# Fitting a minibinder to a surface of mixed chemistry

How do you cover a hydrophobic patch when charged side chains and backbone polar groups lie right beside it? A binder has to exclude water from the greasy parts while leaving the polar ones satisfied. That was the problem posed by our target, a gamma-butyrobetaine hydroxylase-like N-terminal domain-containing protein from Planctomycetota.

Here is the target: MNTNTPKVITKSDPARISIAWADGQSSSYSAAELRRICPCAHCVDELTGRKLLDPKTVPQDLLHRQVRLVGRYALRIEFSDGHQTGLYQFDFLRSHAPVDSAPTSGGTSQDQ

And here is the starting minibinder, 76 residues long: SRRRKRRFIRLDRRFLEENFPGAEEYLSPEGLESFADAVLDLYEKDPRSARRFLRRLFGPKFRNFRRYERDVLPNL

Nothing was measured in a lab: the structures were predicted, and each effect was judged by a computed interface score. The starting design could not be placed reliably on the target. Each mutant was compared with the best design so far, which I'll call the baseline.

## P to D at position 29, R to Q at position 52

This mutant came out ahead in the prediction and became the baseline. There were no reliable earlier contacts to compare. Binder Q52, in helix 3, hydrogen-bonded to the target's P39 backbone and rested against its A41 and E46. Binder D29 made no lasting contact, though removing proline may have altered helix 2. Either mutation could have been responsible.

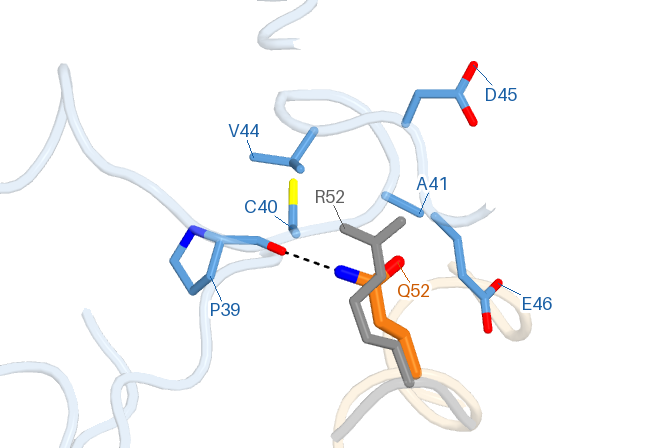
R to Q at position 52, with the old side chain gray, the new one orange, and target residues including P39, A41 and E46 blue. Throughout, dashed lines are the polar contacts of just the one model drawn; the text goes by what most predictions agree on, which may be fewer bonds.

## L to R at position 27, N to D at position 75

Predicted binding was stronger, and both loop mutations were kept. Binder L27 had leaned on target Y73, whereas neither new residue held a contact. Instead, binder D12 and F15 met Y73, with D12 forming a hydrogen bond, while backbone hydrogen bonds to target R72 and R76 disappeared. The benefit may therefore have been indirect.

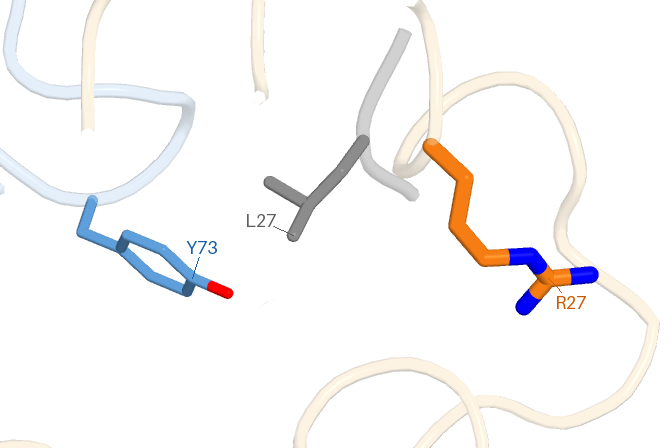
L to R at position 27, shown with target Y73.

## Q to L at position 52, P to G at position 74

These mutations were predicted to be neutral, so the baseline stayed. Binder Q52, by now hydrogen-bonded to the target's A41 backbone, also lay against target A41 and E46. Leucine preserved that packing without the bond, suggesting the bond was dispensable. Binder loop position 74 made no stable contact either way.

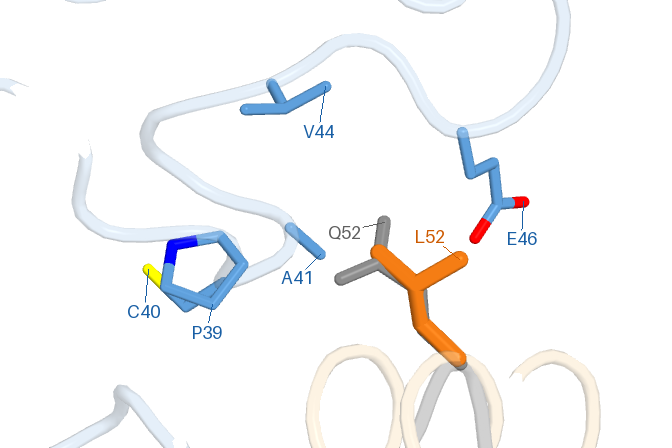
Q to L at position 52, beside target A41 and E46.

## S to R at position 34, L to E at position 57

The mutant fell far behind in the prediction and was dropped. Binder S34, in helix 2, had hydrogen-bonded to the target's G71 backbone, and L57, in helix 3, had nestled against target Y73 and Q89. Now no dependable pose emerged. Arginine may have crowded the backbone, or glutamate may have resisted burial.

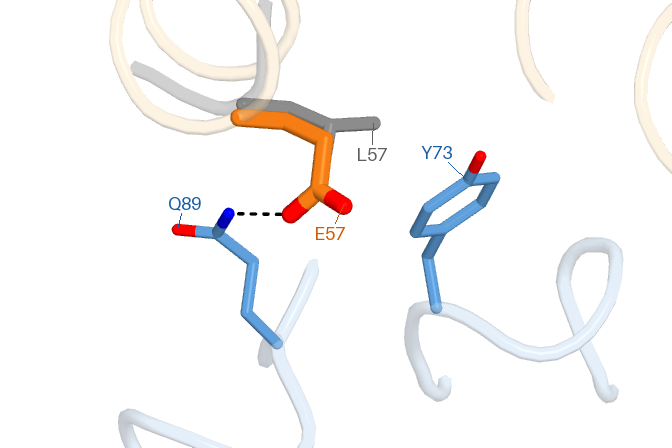
L to E at position 57, with target Y73 and Q89.

## D to N at position 46, F to M at position 58

By the score this pair was far inferior, and it was discarded. Binder loop residue 46 kept its hydrogen bond to target H42 and its packing with H42 and T85. Methionine lost F58's glancing contact from helix 3 to target Y73, where binder P21 replaced D12 and F15. Perhaps the phenylalanine had supported the binder's fold, since the direct contacts changed little.

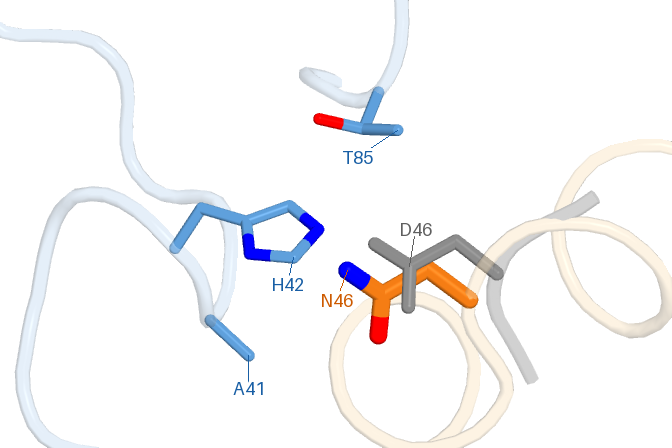
D to N at position 46, near target A41, H42 and T85.

## L to K at position 42, S to M at position 49

Predicted binding was much weaker, leaving the baseline in place. Binder L42, in helix 2, had sat against target R76, T85 and L87, while S49, in helix 3, had hydrogen-bonded to the target's A41 backbone. The mutant had no trustworthy placement. Burying a charge and replacing a small hydroxyl with a longer side chain were both plausible costs.

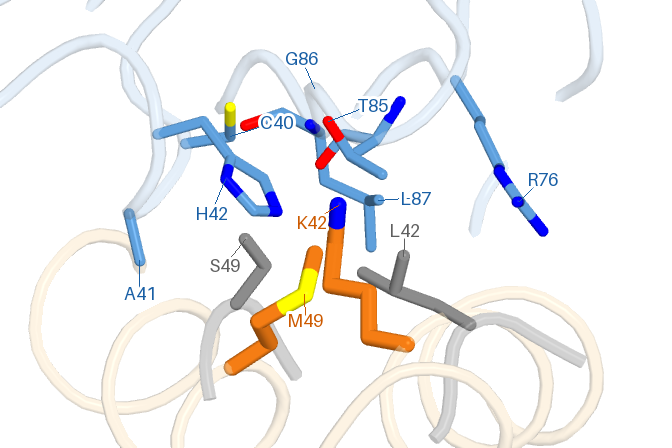
L to K at position 42 and S to M at position 49, overlaid on the earlier pose near target A41, R76, T85 and L87.

## F to V at position 35, L to F at position 57

This combination was predicted to be strongly deleterious and was not kept. Binder V35, in helix 2, still reached target V70 and Y73, but F57 held only Y73, losing target Q89. Binder D12 and F15 also left Y73. Everything swapped was hydrophobic, so shape may have been the difficulty.

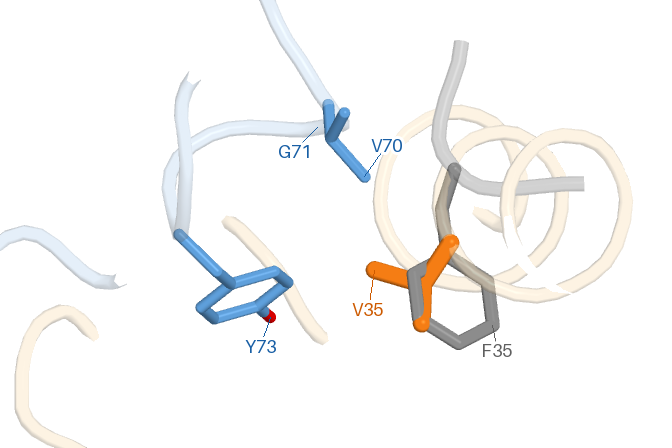
F to V at position 35, facing target V70, G71 and Y73.

## A to S at position 38, L to F at position 57

The mutant came out behind in the prediction and was set aside. Binder residue 38, in helix 2, stayed against target V70 and gained a backbone hydrogen bond to target R76. Binder F57 again missed target Q89, and binder D12 and F15 again left target Y73. The repetition cast suspicion on F57 without isolating it.

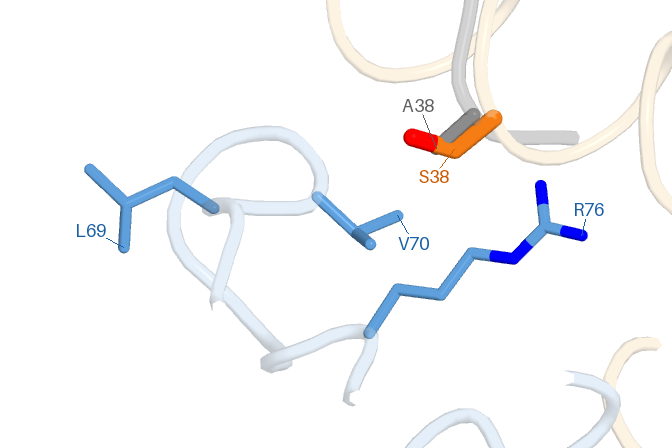
A to S at position 38, alongside target L69, V70 and R76.

## L to M at position 16, L to Y at position 57

Here predicted binding was far weaker, and neither mutation survived. Both binder leucines had touched target Y73, L16 from helix 1, with L57 also reaching target Q89. The mutant could not be positioned with confidence. Tyrosine may have been too bulky at 57, although the methionine could have contributed.

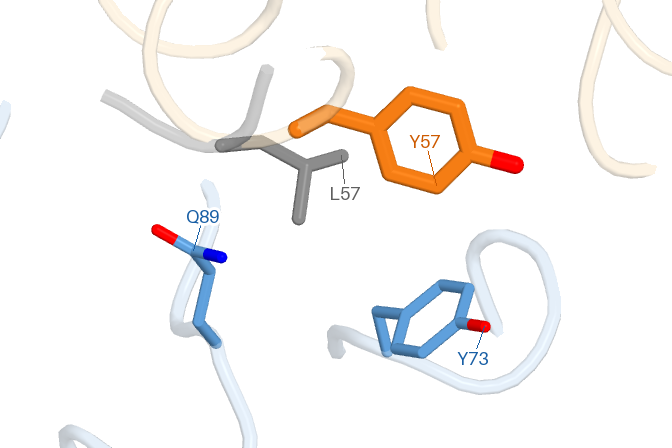
L to Y at position 57, with target Y73 and Q89.

## Y to N at position 26, L to E at position 57

This mutant was greatly inferior by the score, so the baseline held. Binder loop residue Y26 had rested on target R72, and L57 on target Y73 and Q89. As with the earlier glutamate at 57, the pose became uncertain. Losing an aromatic face against arginine may have added to the cost.

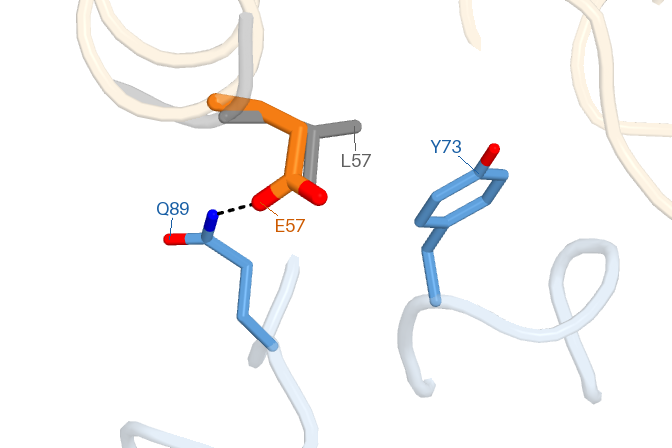
L to E at position 57, beside target Y73 and Q89.

## D to E at position 12, G to A at position 31

The prediction put this mutant far ahead, making it the baseline. In helix 2, binder G31 had only grazed target G71, whereas alanine packed against it. In helix 1, E12 gave up D12's contacts with target Y73. Binder F20 and Y26 gained target M1, and binder E25 gained target R72.

Alanine's methyl may have filled a gap and steadied the helix, though the two mutations were never separated. Notice that binder F15 left Y73 too, so losing the D12 and F15 contacts probably did not by itself explain earlier setbacks.

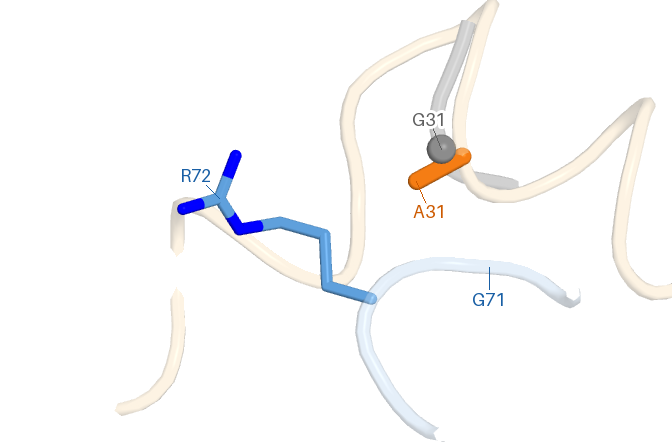
G to A at position 31, next to target G71 and R72.

## Y to L at position 26, R to K at position 48

Predicted binding was about the same, and the baseline was retained. Binder L26 kept target R72 and Y73 but lost tyrosine's contact with target M1 and its hydrogen bond to the N2 backbone. In helix 3, binder K48 merely brushed target A41 and E46, where R48 had packed against A41. Those lost contacts seemed expendable.

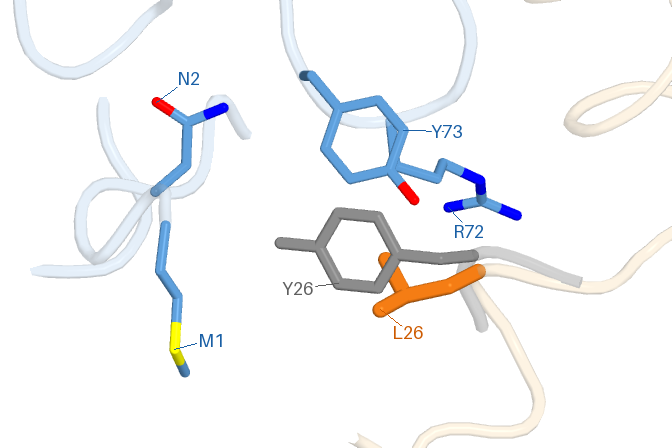
Y to L at position 26, among target M1, N2, R72 and Y73.

## S to D at position 28, D to S at position 46

These loop mutations came out level in the prediction and were not adopted. Binder position 28, previously unengaged, formed a salt bridge with target R72. Binder S46 preserved the hydrogen bond to target H42 and the packing with H42 and T85. The new ion pair may only have repaid the cost of displacing water.

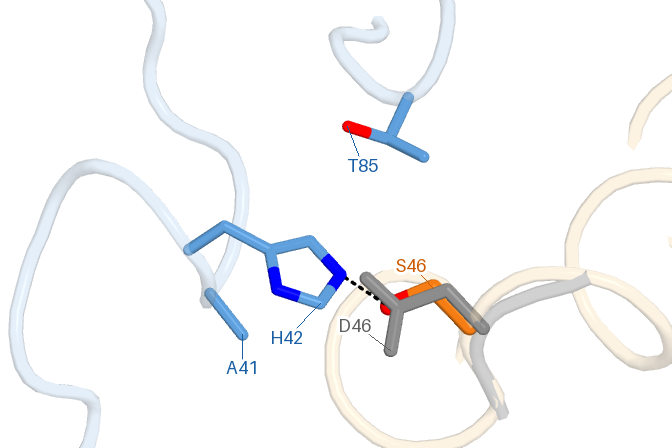
D to S at position 46, near target A41, H42 and T85.

## L to F at position 16, R to W at position 48

Together these aromatics were predicted to be highly deleterious and were rejected. Binder F16 pressed against target M1 and Y73, which leucine had only skimmed. Binder W48 made just faint contact with target A41 and E46, and Y26 lost its bond to the target's N2 backbone. The rings may have strained the fit, but the contacts did not explain so large a drop.

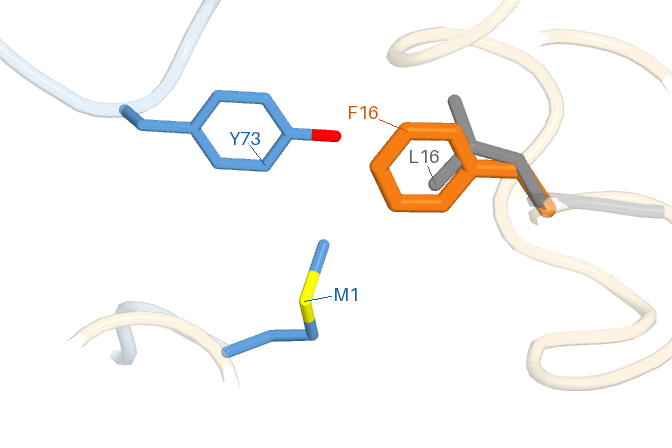
L to F at position 16, with target M1 and Y73.

## E to M at position 25, L to F at position 42

Much weaker predicted binding ruled this mutant out. Binder loop residue 25 loosened from target R72, while F42 added target R76 to leucine's partners, T85 and L87. Meanwhile, binder Y26 lost target M1, N2 and Y73. The larger ring may have shifted the binder, or methionine may have unsettled the loop.

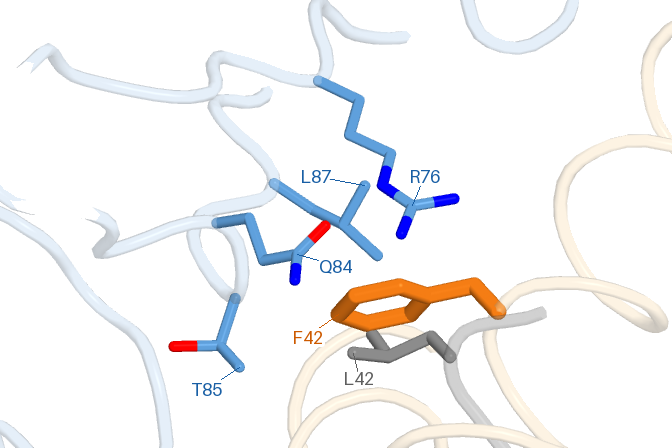
L to F at position 42, against target R76, Q84, T85 and L87.

## P to R at position 60, V to I at position 72

This pair was predicted to be beneficial and was carried forward. Neither binder position, 60 in a loop or 72 in helix 4, engaged the target steadily before or after. Elsewhere, binder R51 gained a salt bridge with target E46, R48 left target A41, and Q52 moved its hydrogen bond from the target's A41 backbone to P39. The effect was presumably indirect.

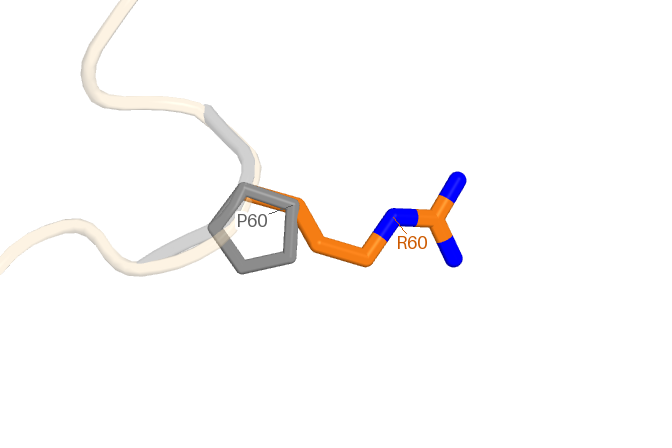
P to R at position 60, with no target residue near enough to draw.

## What this target wants from a binder

That last mutant was the best overall, far superior to the start by the score, with a confidently predicted interface. It carried E12, R27, D29, A31, Q52, R60, I72 and D75.

Here is its sequence: SRRRKRRFIRLERRFLEENFPGAEEYRSDEALESFADAVLDLYEKDPRSARQFLRRLFGRKFRNFRRYERDILPDL

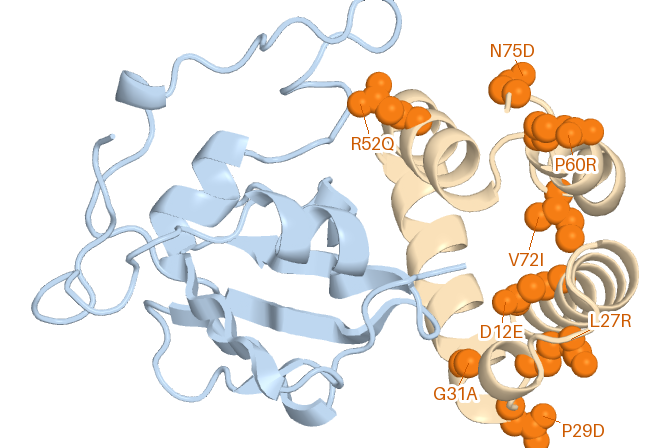
The final complex, with the target pale blue, the binder pale orange, and side chains that differ from the start as orange spheres.

So what should you take away? The predictions favored a hydrophobic center, with binder F35, A38, L42, F53, L57 and F58 covering the patch around target V70, Y73 and L87. Leucine looked preferable at 42 and 57, since every mutant with a charged or aromatic replacement fell behind, although each carried a second mutation.

Against the target's backbone, the predictions favored small side chains: binder A31 and S34 at target G71, and binder S49 at target C40 and A41. Around the rim, the final model paired binder D41 with target R76, and binder R51 and R55 with target E46. Some binder positions appeared tolerant, accepting tyrosine or leucine at 26, aspartate or serine at 46, and glutamine or leucine at 52.

With the same caution about paired mutations, the predictions argued against long side chains at binder positions 34 and 49, removing the phenylalanines at 35 and 58, and adding rings at 16 and 48. Above all, they favored a closely fitted hydrophobic center without added charge or bulk, flanked by small residues that could approach the target's backbone.